A loop proline, beside strands bearing leucine, valine and methionine, marks this site on the bacterial UPF0311 protein A9A59_0816, the target of a 79-residue minibinder. All structures and outcomes here are model predictions, untested by experiment.

Target: MPLESLPVEFLFTMTANVSAPTMIQGGPQGSRLIVSVPAGTFEGPKLRGTVVPHSGGDWVTLRPDGSMKLDVRLTLQTDDGAHILVTYTGIGARAADGSTKVYSTPLFETGAEKYAWLNTVQAVGIGSTGPNGVTYEVYALRA

Starting binder: GMEPFIEELKSLNDDEIDARLDGLLDSFLEEGRRAGSRRERLAIIRRLEEAVEALVPALPGNRANHFQVESVFAIHEIR

The two are predicted to dock like this:
């Protein structure tokens, strides 16, 4: 029997700045927008901290139907000094209100014992972009 | 040129600037939807690119970055 809804646990909210974009126009994968992530913060009940400066980026495919495919890597540093690699793909599209809505599937990698439970978590992210950066709310899938 | 537009921005708060920039991009997108040929769309894109080049130095860093990203999305849609 399929679940009526997916049980999730809120992990954290992340906000991040992006660089000026670089473009690959008309390449073998179409057009691609590339940004780096110079800074960011994250805050949640079990972990909080910052995005390691300049550790990541997004290699976005601009698709012919106006949607975007995200391809992201970045590194988090917790307030107590642990490092967590975050990797995700995602889909972005313009919402009815004109904003860009983003859905992603973050995965985590860390050697820090306190946070090693993240290594077996499949997450989902819901986010948006704006003039002050990108904001994601990130949830762990629980079932 | 973009000088009158840039001068207008100096008297606006951040929310008003964002709305004005969104309006500018929407205007270019509407031109693109009405264009009848590839040549017309490319001419619209060139004008948008010129507008962005003029505006970016007048915007604070994060706002400039966001506007540049949004303009790339608009250019892609017009093309």
């Amino acid at each position: 029997m399929p679940l009526e809804s997916l049980p999730v646990e809120f992990l954290f909210t992340m906000t991040a700045n992006v660089s000026a974009p670089t473009m690959i126009q008309g390449g073998p994968q179409g057009s691609r927008l590339i940004v780096s992530v110079p800074a960011g913060t994250f805050e949640g009940p079990k972990l909080r901290g910052t995005v390691v400066p300049h550790s990541g980026g997004d290699w976005v495919t601009l698709r012919p139907d106006g949607s975007m495919k995200l391809d992201v890597r970045l590194t988090l540093q917790t307030d107590d000094g642990a490092h967590i690699l975050v990797t995700y793909t995602g889909i972005g599209a313009r919402a009815a209100d004109g904003s860009t809505k983003v859905y992603s599937t973050p995965l985590f990698e860390t050697g820090a014992e306190k946070y090693a439970w993240l290594n077996t978590v499949q997450a989902v992210g819901i986010g948006s972009t704006g003039p002050n950066g990108v904001t994601y709310e990130v949830y762990a899938l629980r079932a | 040129g973009m000088e009158p537009f840039i001068e207008e921005l100096k008297s606006l708060n951040d929310d008003e600037i964002d709305a004005r920039l969104d309006g500018l991009l929407d205007s270019f997108l509407e031109e693109g939807r009405r264009a009848g040929s590839r040549r017309e769309r490319l001419a619209i894109i060139r004008r948008l690119e010129e507008a962005v080049e003029a505006l970016v130095p007048a915007l604070p860093g994060n706002r400039a970055n966001h506007f540049q990203v949004e303009s790339v999305f608009a250019i892609h849609e017009i093309r």

The binder's helix 4 initially runs past that proline, P21, and target L33, L62 and P131. Each mutant is made from, and compared with, the best design so far, called the working design.

## Positions 62, 65 and 70

What do N62R, N65V and E70T do? The modelled interface deteriorates sharply, leaving no reliable pose. Valine cannot make binder N65's side-chain hydrogen bonds to the backbone of target V18 and A20, though any of the edits could be responsible.

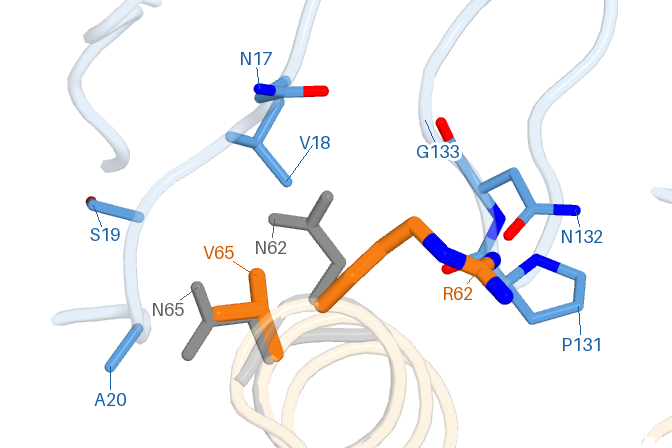
N65V and N62R on the earlier pose near target N17 to A20, with old side chains gray, new ones orange and the target blue. In every panel, a dashed line is a polar contact in that particular model; the discussion ignores those that don't recur across predictions.

## Position 68

How does Q68K fare? It underperforms in silico. The glutamine rests against target P21, while the lysine mutant cannot be placed confidently. A positive charge may suit this nonpolar ring poorly.

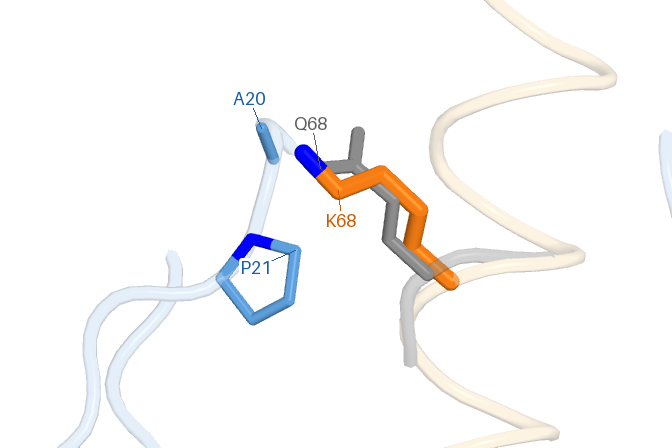
Q68K beside target A20 and P21.

## Helix 3

What about V56K? Predicted binding is essentially unchanged, so valine stays. Neither side chain touches the target consistently, although binder N62 gains a hydrogen bond to target N17.

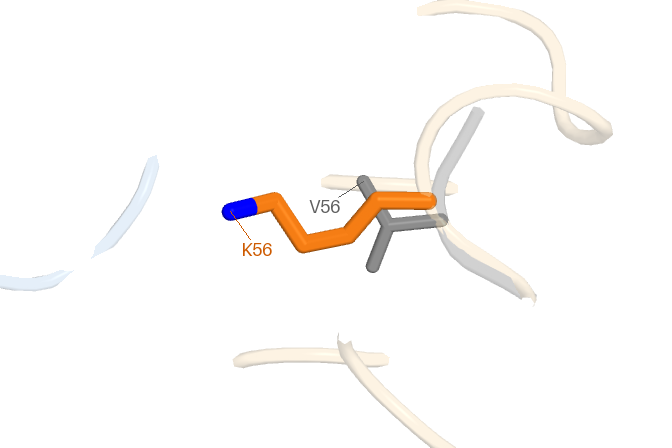
V56K, with no target residue close enough to draw.

## Along helix 4

What follows from R63G, V69A and F73W? The set is expected to hurt, and the pose becomes uncertain. Glycine and alanine trim side chains that touch target P131 and P21, while tryptophan adds bulk near target L33, L62 and M68.

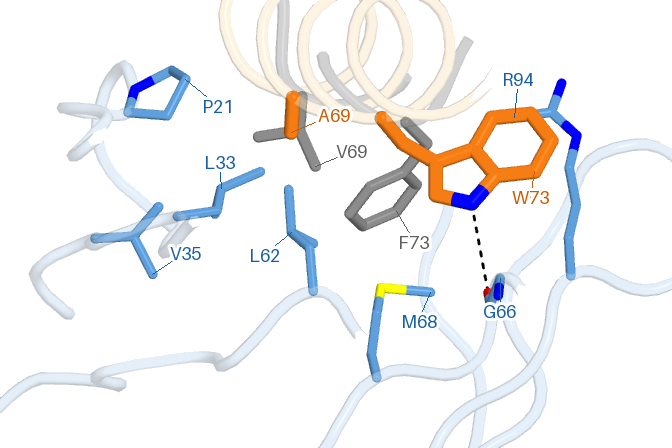
F73W and V69A near target P21, L33, L62 and M68.

## Positions 65, 70 and 73

And N65F, E70Q and F73M? The modelled interface improves, and this becomes the working design. The pose shifts. Binder F65 trades backbone hydrogen bonds for packing against target V18, P21, L33, V35, V60 and M68, a hydrophobic patch that plausibly suits a ring. Binder M73 meets target G66 and R94, Q70 grazes R94, and binder N62 gains hydrogen bonds to target N17, V18 and N132. No edit can take sole credit.

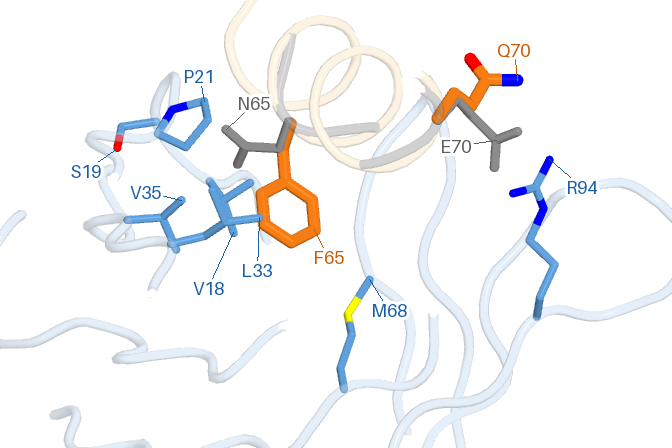
N65F and E70Q near target V18, L33, V35 and R94, with the old binder on the new pose.

## Positions 18, 65 and 76

What happens with D18I, F65L and H76V? The mutant is predicted to bind far more weakly and has no dependable pose. Leucine may fill the hydrophobic patch less well, but the other edits also replace residues touching target P131 and P64.

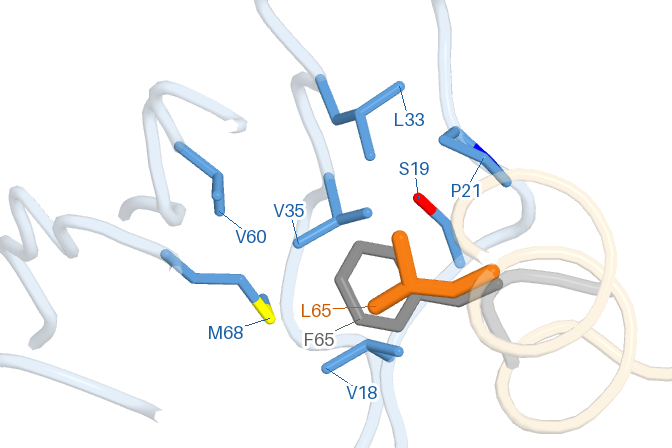
F65L among target V18, P21, L33 and V35.

## A charge at 65

How does F65E compare? The modelled interface deteriorates. Glutamate lies against target S19 and A20, outside the hydrophobic patch, and the binder regains several starting contacts as it shifts. This suggests the ring holds the newer pose.

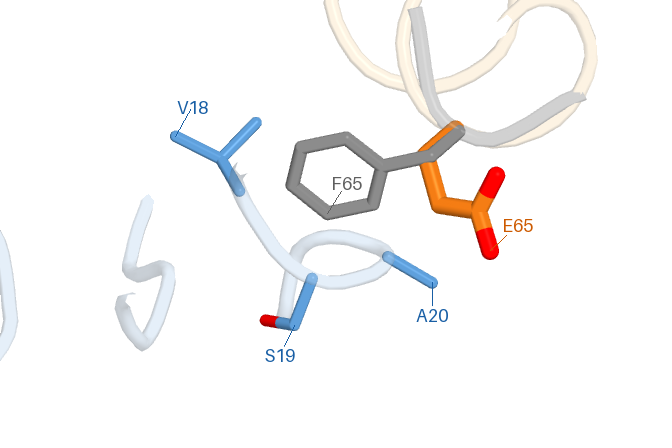
F65E by target V18, S19 and A20, with the old binder on the new pose.

## Branched side chains

What of F65V, V72I and M73T? Together they underperform in silico. Valine keeps target V18, P21 and L33 but misses V35, V60 and M68. Isoleucine still touches target L62, while threonine only brushes R94. Shorter reach at 65 and 73 may explain the loss.

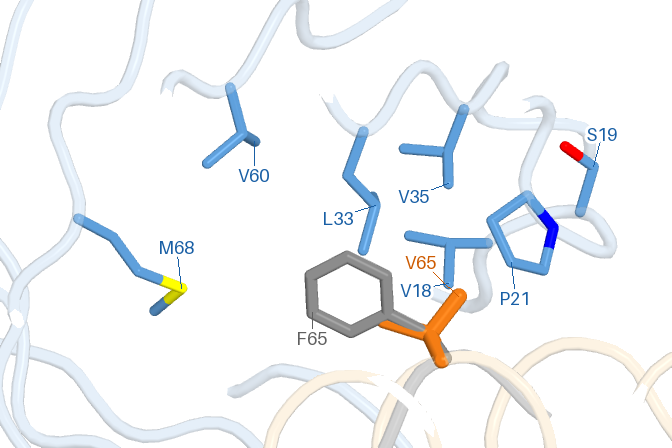
F65V facing target V18, P21, L33 and V35.

## Positions 61, 65 and 68

Where do G61N, F65M and Q68E lead? Predicted binding is much weaker, with no trustworthy pose. The edits add a side chain near target V18 to A20, remove the ring, and put a charge by target P21, M23 and L33. Their effects cannot be separated.

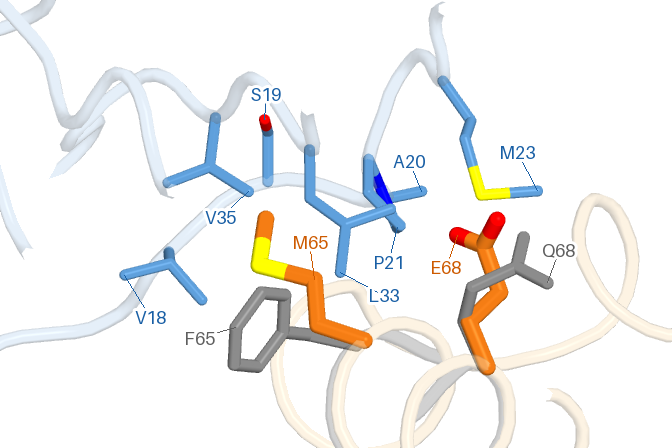
F65M and Q68E on the earlier pose near target P21, M23 and L33.

## Three tyrosines

What comes of A64Y, H66Y and M73Y? They are expected to hurt badly, and the binder finds no settled position. Binder A64 already touches target A20, H66 meets G130 and P131, and M73 meets G66 and R94, so tyrosines may crowd the interface.

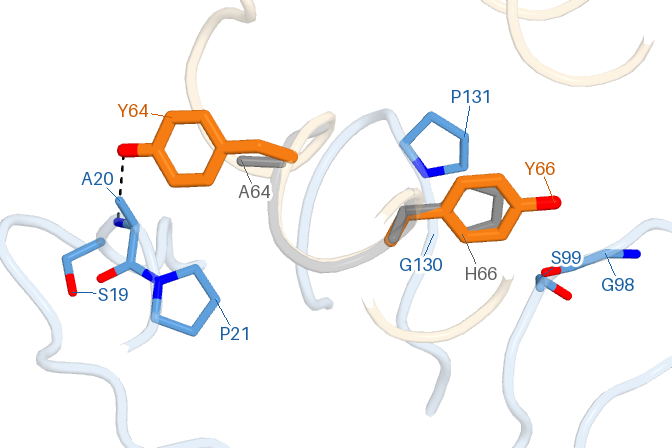
H66Y and A64Y near target A20, G130 and P131.

## Position 56 again

What does V56K do in the shifted pose? It outperforms in silico and is kept. Valine only skims target A20 and P21, whereas lysine packs against P21 and hydrogen-bonds to its backbone. The shift apparently brings this carbonyl within reach, giving a once neutral edit a partner.

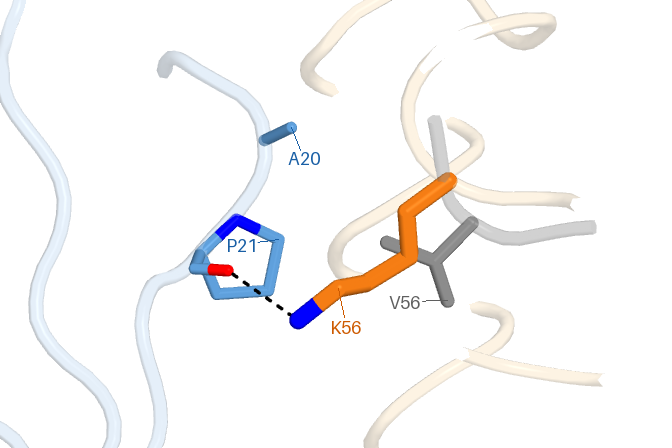
V56K beside target A20 and P21.

## Positions 63, 65 and 72

How do R63M, F65V and V72M fare? The modelled interface deteriorates severely. Binder M63 still touches target P131, but the hydrogen bonds to P131 and N132 disappear. The pose moves, leaving valine by target V18 to A20 and M72 against P21, M23 and L33. Binder K56 also loses its backbone bond.

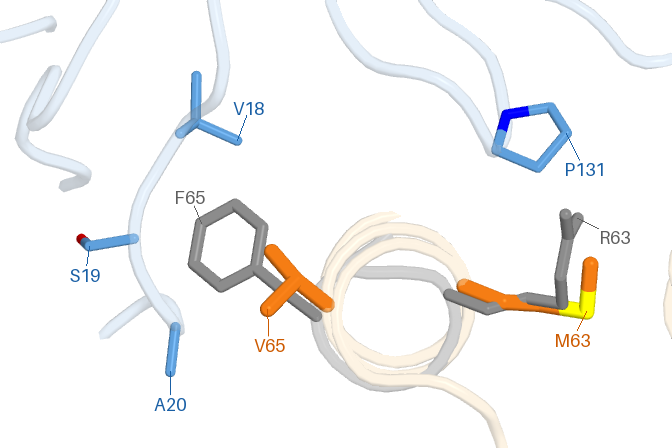
F65V and R63M near target V18 to A20 and P131, with the old binder on the new pose.

## Positions 56, 61 and 65

What about K56L, G61F and F65M? Much weaker binding is predicted, and no clear pose emerges. Leucine cannot make lysine's bond to target P21, a ring at 61 may crowd the neighbouring loop, and methionine may fit the hydrophobic patch poorly.

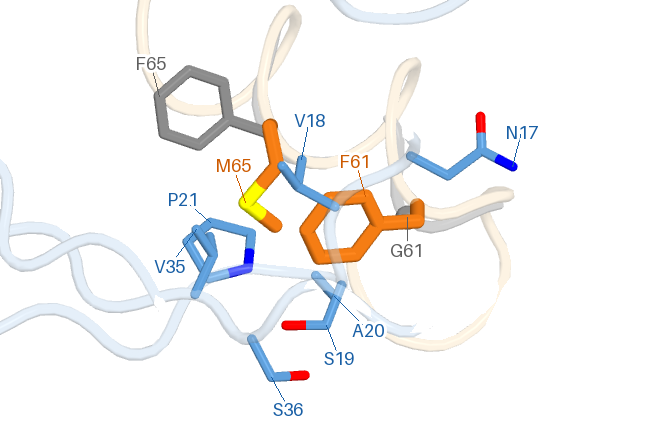
F65M and G61F on the earlier pose near target N17 to P21 and V35.

## Positions 60, 63 and 76

What do P60D, R63K and H76Y bring? The mutant is predicted to bind more tightly, and all three carry forward. Lysine preserves arginine's contacts with target P131 and N132, and aspartate, in a binder loop, grazes P131. Histidine scarcely reaches target P64, but tyrosine lies against both P64 and target R63, a possible source of the gain.

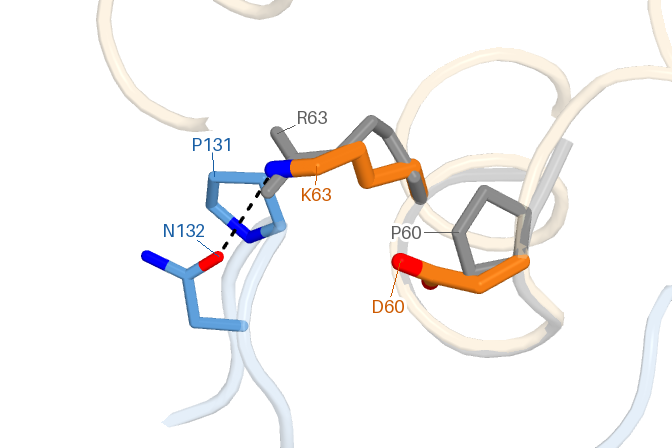
R63K and P60D beside target P131 and N132.

## Positions 49, 63 and 68

And E49H, K63R and Q68V? The combination is expected to help and becomes the working design. On helix 3, histidine turns a faint contact with target Q25 into packing on M23 and Q25 and a hydrogen bond to S31. Binder V52 and E53 also reach M23, perhaps because the smaller V68 touches only target L33. The restored arginine keeps the bond to target N132, though the backbone bond to P131 goes.

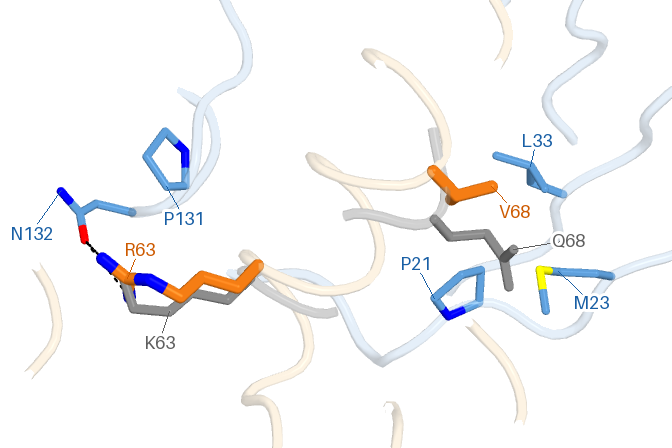
Q68V and K63R near target M23, L33, P131 and N132.

## Positions 60, 69 and 70

How do D60W, V69Y and Q70S compare? They underperform heavily in silico, without a credible pose. Large rings replace small residues near target P131 and L62, which may cause crowding, and serine shortens the side chain touching target G98.

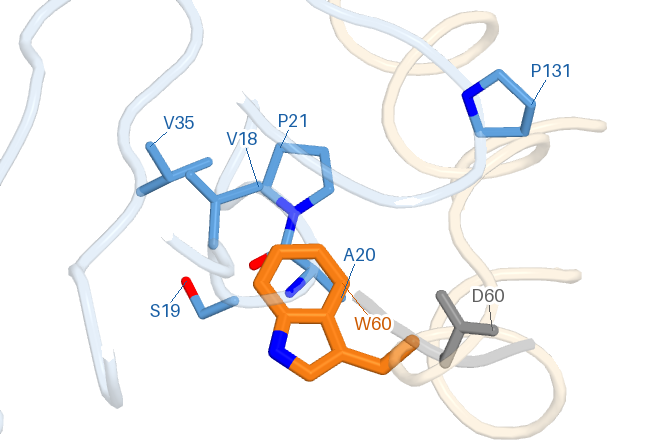
D60W on the earlier pose near target V18 to P21 and P131.

## Isoleucine at 65

What does F65I do alone? The modelled interface deteriorates greatly. Isoleucine retains target P21 and V35 but loses V18, L33 and V60, and binder N62's bond to the N132 backbone goes too. Hydrophobicity alone seems insufficient without the ring's shape and reach.

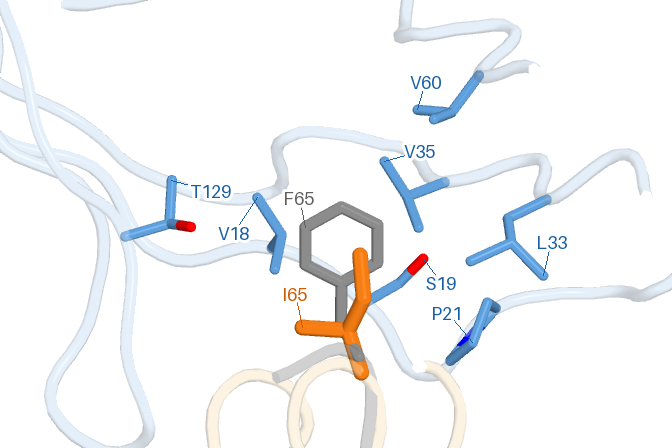
F65I among target V18, P21, L33, V35 and V60.

## What the target wants

The best design is the one made by E49H, K63R and Q68V. It far outperforms the start in silico, with a confidently predicted interface.

Final binder: GMEPFIEELKSLNDDEIDARLDGLLDSFLEEGRRAGSRRERLAIIRRLHEAVEALKPALDGNRAFHFVVQSVMAIYEIR

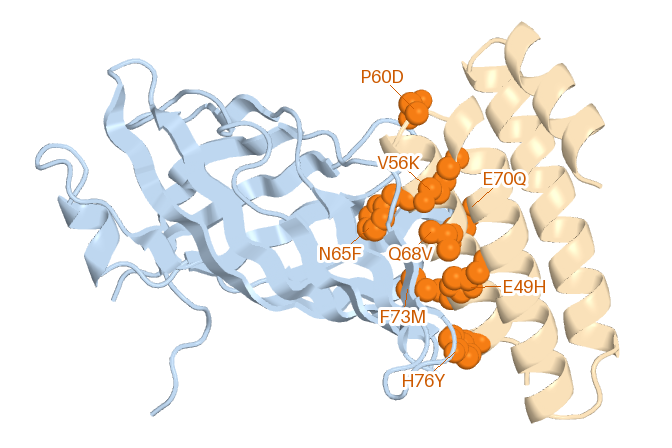
The final complex, with the target pale blue, the binder pale orange and changed side chains as orange spheres.

The predictions favor phenylalanine at binder position 65, against target V18, P21, L33, V35 and V60, and lysine at 56, reaching the P21 backbone. Single edits support both. They also favor keeping binder N62, bonded to target N17, V18 and N132, and arginine or lysine at 63, bonded to N132.

With support only from combined edits, they favor histidine at 49 by target M23 and S31, valine at 68 on L33, flexible methionine at 73 among L62, M68 and R94, and tyrosine at 76 on target R63 and P64. At the edge, binder E77 forms a salt bridge with target R94.

Avoid aliphatic or charged replacements for F65 and, more tentatively, charge at 68 or large rings at 60, 61, 64, 66, 69 and 73.